# Mutating a minibinder against a Clostridium ATPase

The target is the histidine kinase-, DNA gyrase B-, and HSP90-like ATPase from Clostridium polyendosporum, possibly a single domain of it.

Target sequence: MQGTFFTQHLNDDIVSVVENIVLSVADYVESKGISITFDIEIEEKVMAFDLDAMERIILNLLSNSIKFTSSGGSIEVNIYNKVNSIVIIEFSDIYN

Starting minibinder: PPVIYKLKEGARVVGEIPAENPGAKKWRLTLIEPTEEEAEEDEESRLVRVYIRPVPPGEDDPLQ

The predicted pose of the binder on its target:
Amino acid sequence: MQGTFFTQHLNDDIVSVVENIVLSVADYVESKGISITFDIEIEEKVMAFDLDAMERIILNLLSNSIKFTSSGGSIEVNIYNKVNSIVIIEFSDIYN
Amino acid sequence: PPVIYKLKEGARVVGEIPAENPGAKKWRLTLIEPTEEEAEEDEESRLVRVYIRPVPPGEDDPLQ
């Protein structure tokens, strides 16, 4: 009965996870005068990870970017394969 | 140097955001799939390994 948080979190699409998190904060980011954009080079990539931990990591990095980007600035989120077994996700603050 | 946040998975620290550069312009999250050999060792070894690093602004930006 217990353990829903660690029995079903394997094999998920990391691209969708990142997109959903960014979309969930998009209105807040825009309300602060910040543009947020994706540069997604792959449509999907299924990987095995702890969903709750991954969401916390992504939210912490986004929160950091939002905190240090001024109004009129931009945040870019880039997702690509370095090789098939390695995915890179970059959070870039464009300072103006 | 002070650390703003430690990123943990269970009892393991998987990354740190250092206080000296809390507003780094670029952060890189690297997800690495295990090899077949690694994945056979135990259940935890089937998960991706997660690395978090700031990307230095001066090395990739000739304008500073």

Every structure and outcome here is a computed prediction, and none is a laboratory measurement.

## Step 1

Problem: How does L7E, in the binder's first helix, compare with the starting design?

Solution: It ranks about the same. L7 only grazes target I57, and glutamate finds no lasting partner, so there seems little to lose here. The starting design remains the current lead.

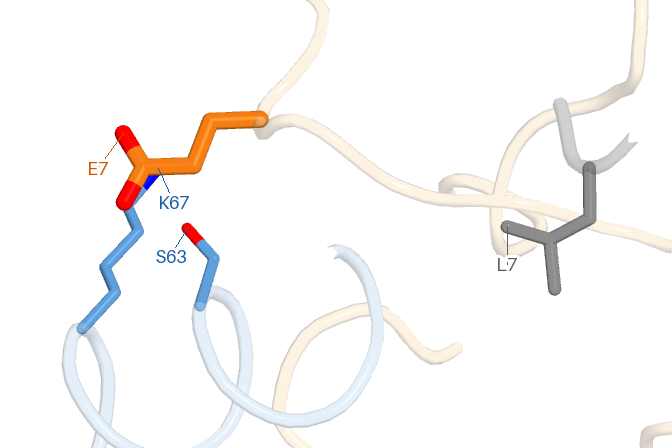
L7E near target S63 and K67, with the old binder laid onto the new pose, the old side chain gray, the new one orange and target residues blue. Dashes in these pictures mark polar contacts in a single prediction; only those that persist from model to model count as bonds in the text.

## Step 2

Problem: What follows from Y5F, in the loop before that helix?

Solution: The mutation is predicted to be tolerated, but is not kept. Either ring rests against target N60, suggesting that the hydroxyl is dispensable. Binder K26 also gains contact with target S92.

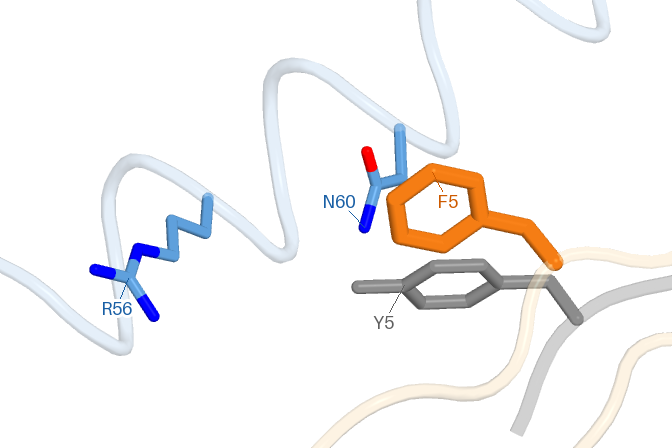
Y5F with target R56 and N60.

## Step 3

Problem: How does P18L, in the first helix, fare?

Solution: It ranks better and becomes the current lead. Proline has no lasting contact, whereas leucine reaches target N64. Binder L7 now meets target F49 and D50, and the backbone of binder A11 hydrogen-bonds to target N60, although binder L47 leaves target F49. Leucine's longer reach and greater helix propensity may help seat this helix.

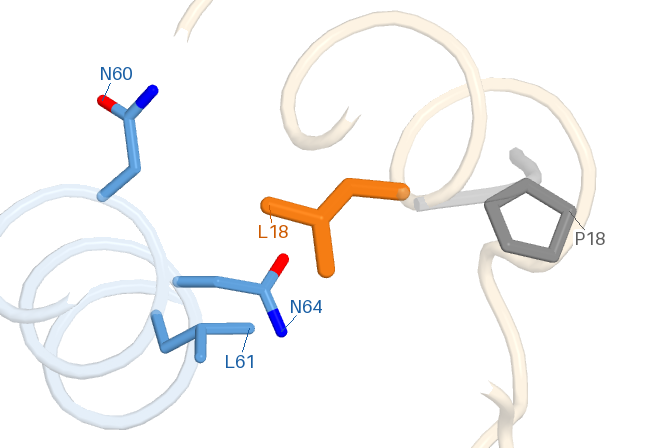
P18L with target N60, L61 and N64, the old binder laid onto the new pose.

## Step 4

Problem: What does K8R, also in the first helix, do?

Solution: The design is predicted to bind far more tightly, making P18L+K8R the current lead. Lysine merely brushes target D50 and A53, while arginine lies against D50 and forms a salt bridge. Its broad guanidinium group pairs well with a carboxylate and may anchor the helix.

Binder A11 trades its hydrogen bond for contact with target A53 and I57. Binder L18 gains target N60, while binder V14 leaves target I57 and L61.

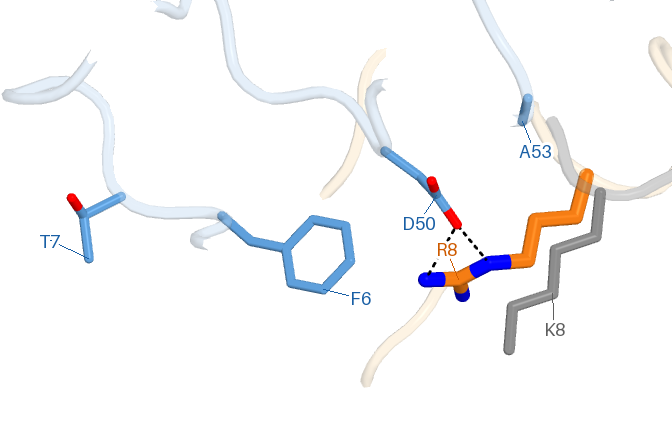
K8R with target F6, T7, D50 and A53.

## Step 5

Problem: What is the effect of V48P, in a binder loop?

Solution: It ranks worse and is dropped. Valine touches target M47 and makes a backbone hydrogen bond with target A48. Proline touches target M47 and F49 but lacks an amide hydrogen, which probably explains why the bond disappears. Binder R8 also loses its close fit against target D50.

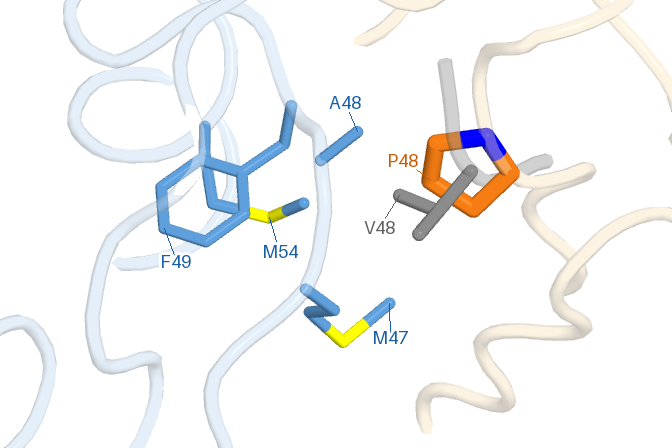
V48P with target M47, A48, F49 and M54.

## Step 6

Problem: Does E36P, in the binder's second helix, change the ranking?

Solution: The ranking is essentially unchanged, and the current lead stays. Neither residue holds a contact with the target. Elsewhere, binder E33 loses its salt bridge to target K45, while binder K25 and L47 gain contacts with target D93 and L10, respectively.

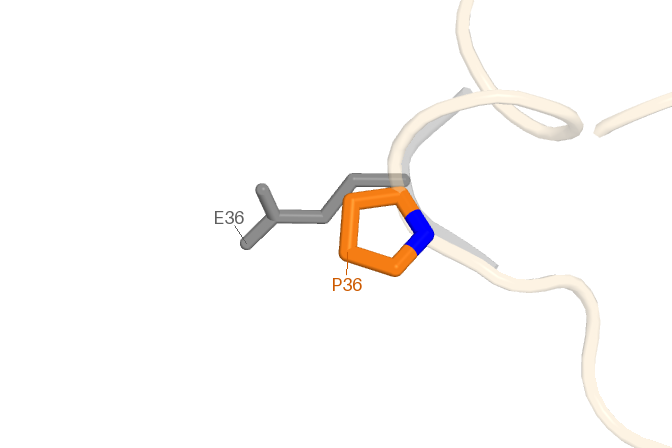
E36P, with no target residue close enough to be drawn.

## Step 7

Problem: How does L7Y, in the first helix, compare with the current lead?

Solution: It is far inferior by the score and is discarded. Leucine now nestles against target F49, D50 and A53, but tyrosine keeps only D50. Binder R8 fits less closely against D50, and binder A11 leaves target A53 and I57. The bulky ring probably displaces the helix. Glutamate was tolerated in step 1, before this position had settled against the target.

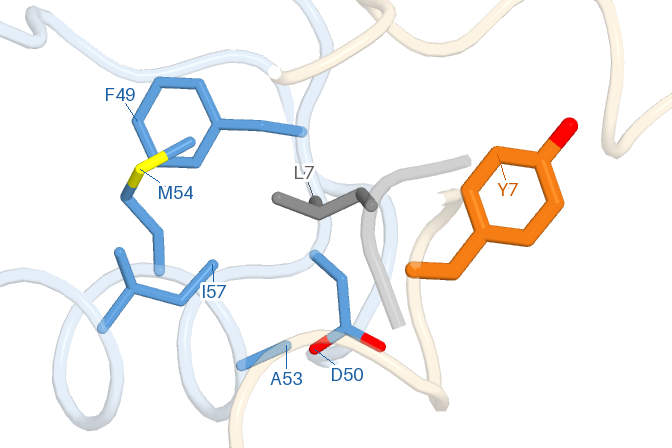
L7Y with target F49, D50, A53, M54 and I57.

## Step 8

Problem: What comes of T30S, in the binder's first strand?

Solution: Binding is predicted to be weaker, so threonine stays. It rests on target I88, whereas serine only skims target V87 and I88. The missing methyl group and serine's lower strand preference may both matter. Binder R8 and A11 also lose their close fit against the target.

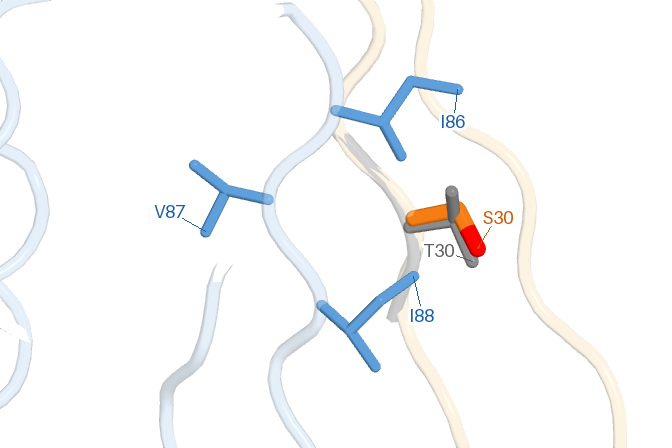
T30S with target I86, V87 and I88.

## Step 9

Problem: How does Y51E, in the binder's second strand, rank?

Solution: It ranks worse and is not adopted. Neither residue engages the target, so direct contacts do not explain the result. The effect may pass through the binder's fold, since binder R8 fits less closely against target D50 and binder L31 loses side-chain contact with target V87.

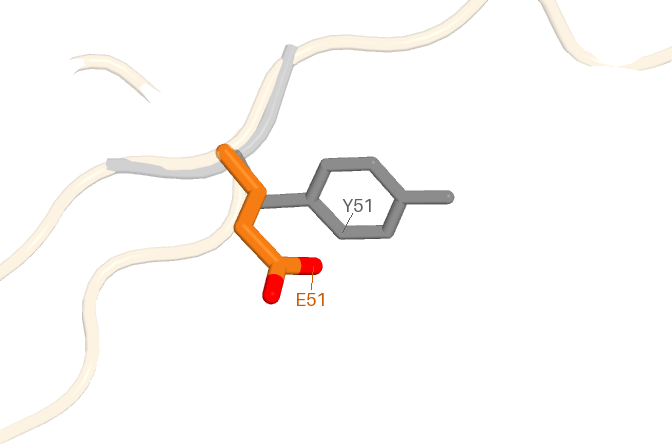
Y51E, with no target residue near enough to show.

## Step 10

Problem: What happens with K25R, in the loop before the first strand?

Solution: It is predicted to be highly damaging, and lysine stays. Both residues make a backbone hydrogen bond with target D93, and arginine adds side-chain contact and a salt bridge there. However, binder R8 loosens against target D50, and binder A11 leaves target A53 and I57. The local gain may come at the helix's expense.

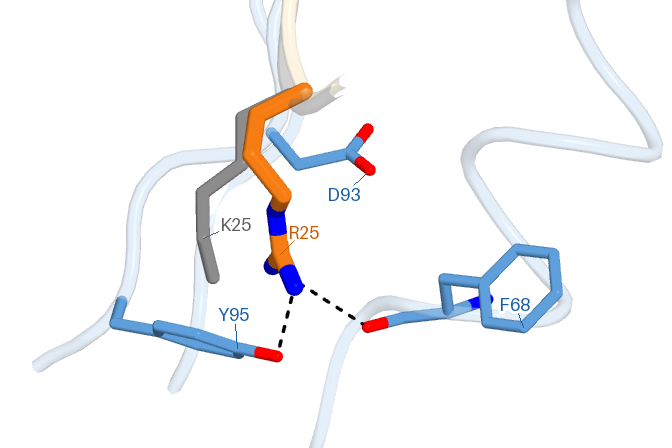
K25R with target F68, D93 and Y95.

## Step 11

Problem: What does W27K, in the first strand, do to the design?

Solution: It ranks far worse and is rejected. Tryptophan covers target L61 and shares a backbone hydrogen bond with target F91. With lysine, the prediction cannot place the binder reliably. A flexible, charged chain is probably a poor substitute for a ring on this hydrophobic surface.

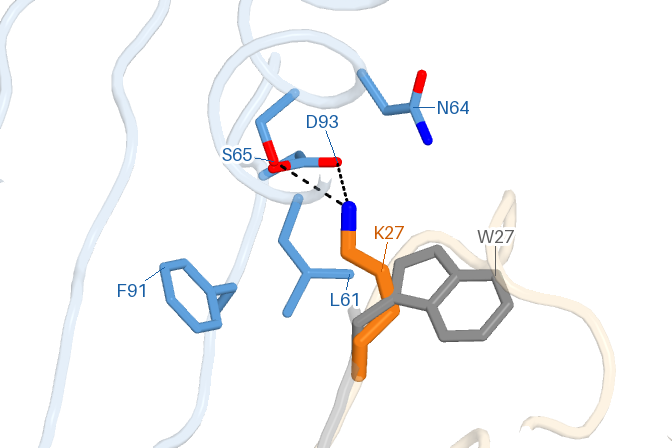
W27K with target L61, N64, S65, F91 and D93.

## Step 12

Problem: How does the loop mutation K25Y fare?

Solution: It is far inferior by the score, so the current lead stands. Tyrosine keeps the backbone bond to target D93 and adds side-chain contact, while binder L31 loses side-chain contact with target V87. These small changes do not explain so large a drop. As with arginine, extra contact with D93 brings no overall benefit.

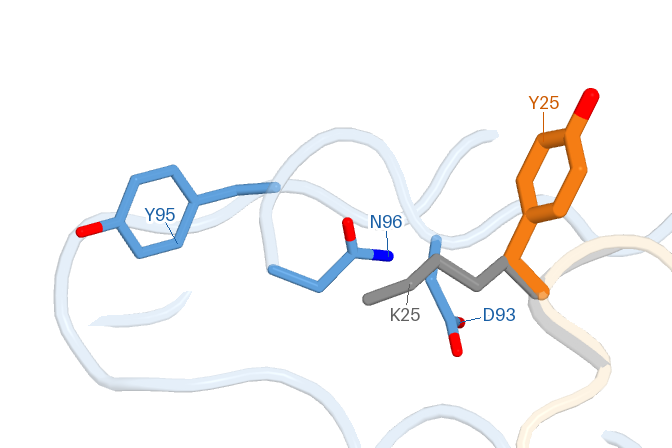
K25Y with target D93, Y95 and N96.

## Step 13

Problem: What is the outcome of L47K, in a binder loop?

Solution: The variant is predicted to bind more weakly and is set aside. Leucine touches target A48 and F49, but lysine keeps only A48, suggesting that the aromatic F49 prefers a nonpolar neighbor. Binder R8 also loosens against target D50, and binder L18 leaves target L61.

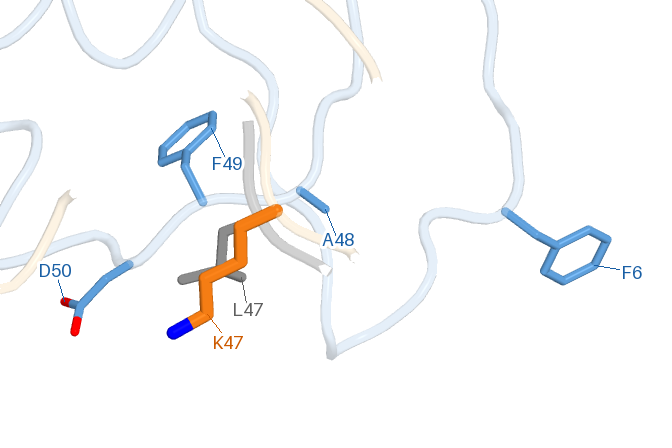
L47K with target F6, A48, F49 and D50.

## Step 14

Problem: How does W27F, in the first strand, compare with the current lead?

Solution: It is predicted to be tolerated, without displacing the current lead. Phenylalanine preserves both the contact with target L61 and the backbone bond to target F91. Together with step 11, this suggests that a hydrophobic ring suffices here.

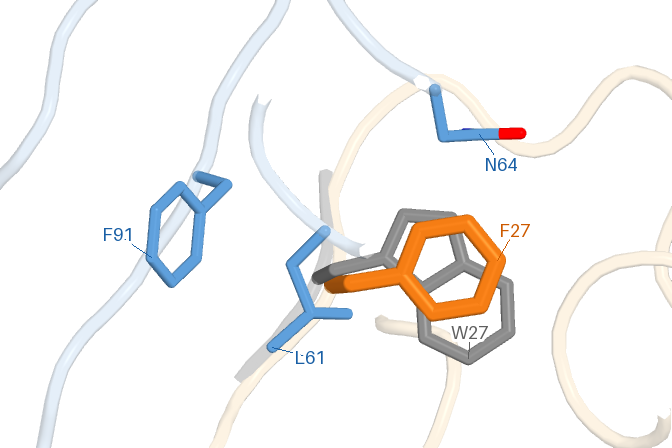
W27F with target L61, N64 and F91.

## Step 15

Problem: What follows from L31K, farther along that strand?

Solution: It is predicted to be severely damaging and is dropped. Leucine sits among target I14, M47, M54, V87 and I89, with a backbone hydrogen bond to V87. The lysine variant has no dependable modelled position, probably because this nonpolar pocket cannot accommodate a charge.

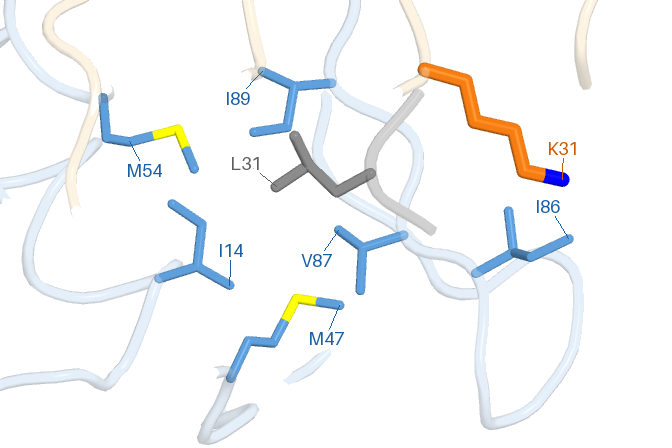
L31K laid onto the earlier design's pose, with target I14, M47, M54, I86, V87 and I89.

## Step 16

Problem: What does L31G do at the same position?

Solution: It ranks far worse and is discarded. The binder's placement is again uncertain. Glycine brings no charge, but would leave the pocket empty and the strand more flexible. Both variants suggest that this site needs hydrophobic filling.

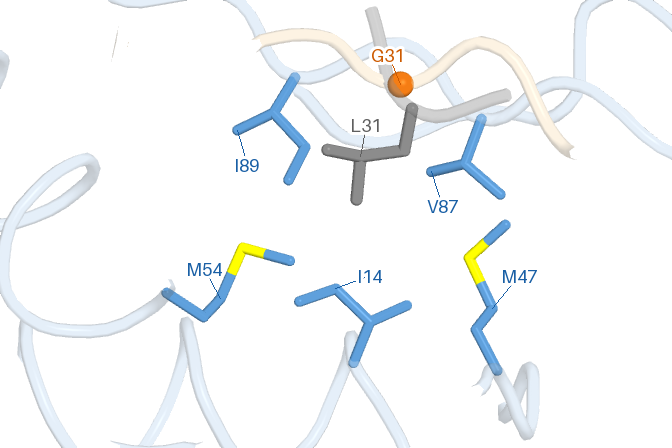
L31G laid onto the earlier design's pose, with target I14, M47, M54, V87 and I89.

## Step 17

Problem: What is the effect of E33K, in the loop after the first strand?

Solution: It ranks worse, and glutamate stays. Lysine retains the contact and backbone bond with target S85, but loses the salt bridge to target K45 and the contact with target M47. Step 6 lost that bridge without penalty, so charge repulsion or the missing M47 contact may matter more.

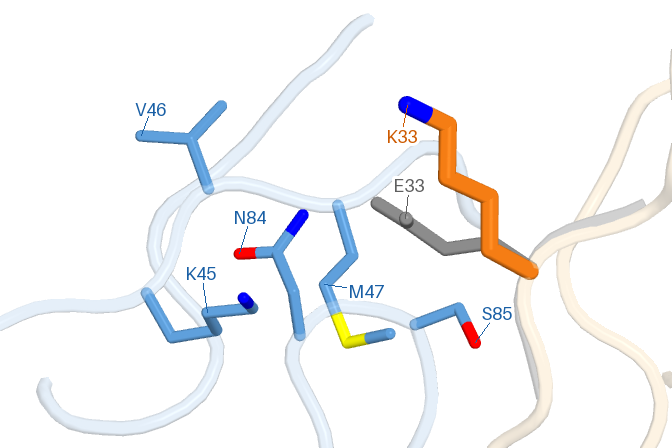
E33K with target K45, V46, M47, N84 and S85.

## The resulting design

The best design carries P18L+K8R. It ranks far better than the start, and its interface is predicted with confidence.

Final sequence: PPVIYKLREGARVVGEILAENPGAKKWRLTLIEPTEEEAEEDEESRLVRVYIRPVPPGEDDPLQ

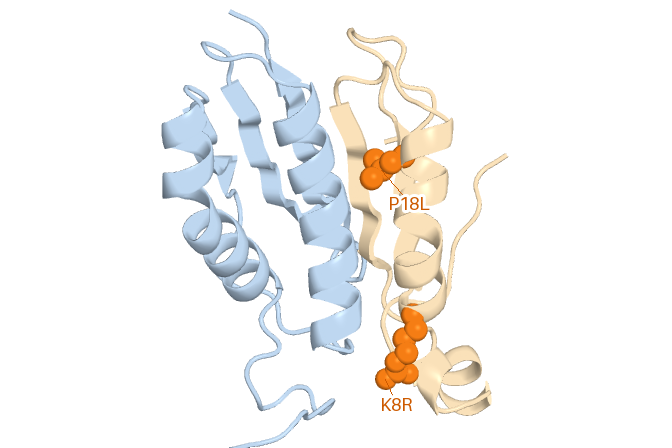
The final complex, with the target pale blue, the binder pale orange and the side chains that differ from the start as orange spheres.

## What this target wants from a binder

The predictions favor a binder strand paired with the target's strand, through backbone hydrogen bonds from binder positions 25, 27, 29, 31 and 33. Along it, they favor tryptophan or phenylalanine at 27 against target L61, threonine at 30 against target I88, leucine at 31 in the hydrophobic pocket, and glutamate at 33 near target K45. Binder K26 and R28 form salt bridges with target E90, and binder L29 covers target I57, L61 and I89, though these positions are untested.

In the binder's first helix, the predictions favor leucine at 7 against target F49 and A53, arginine at 8 paired with target D50, and leucine at 18 beside target N60, L61 and N64. The loop facing target A48 and F49 does best with leucine at 47 and a backbone amide hydrogen at 48.

They disfavor lysine at binder positions 27, 31, 33 and 47, glycine at 31, serine at 30, tyrosine at 7 and proline at 48. Arginine or tyrosine at 25 also ranks poorly despite adding contacts, as does glutamate at 51 despite having none, so a mutation is best judged across the whole interface.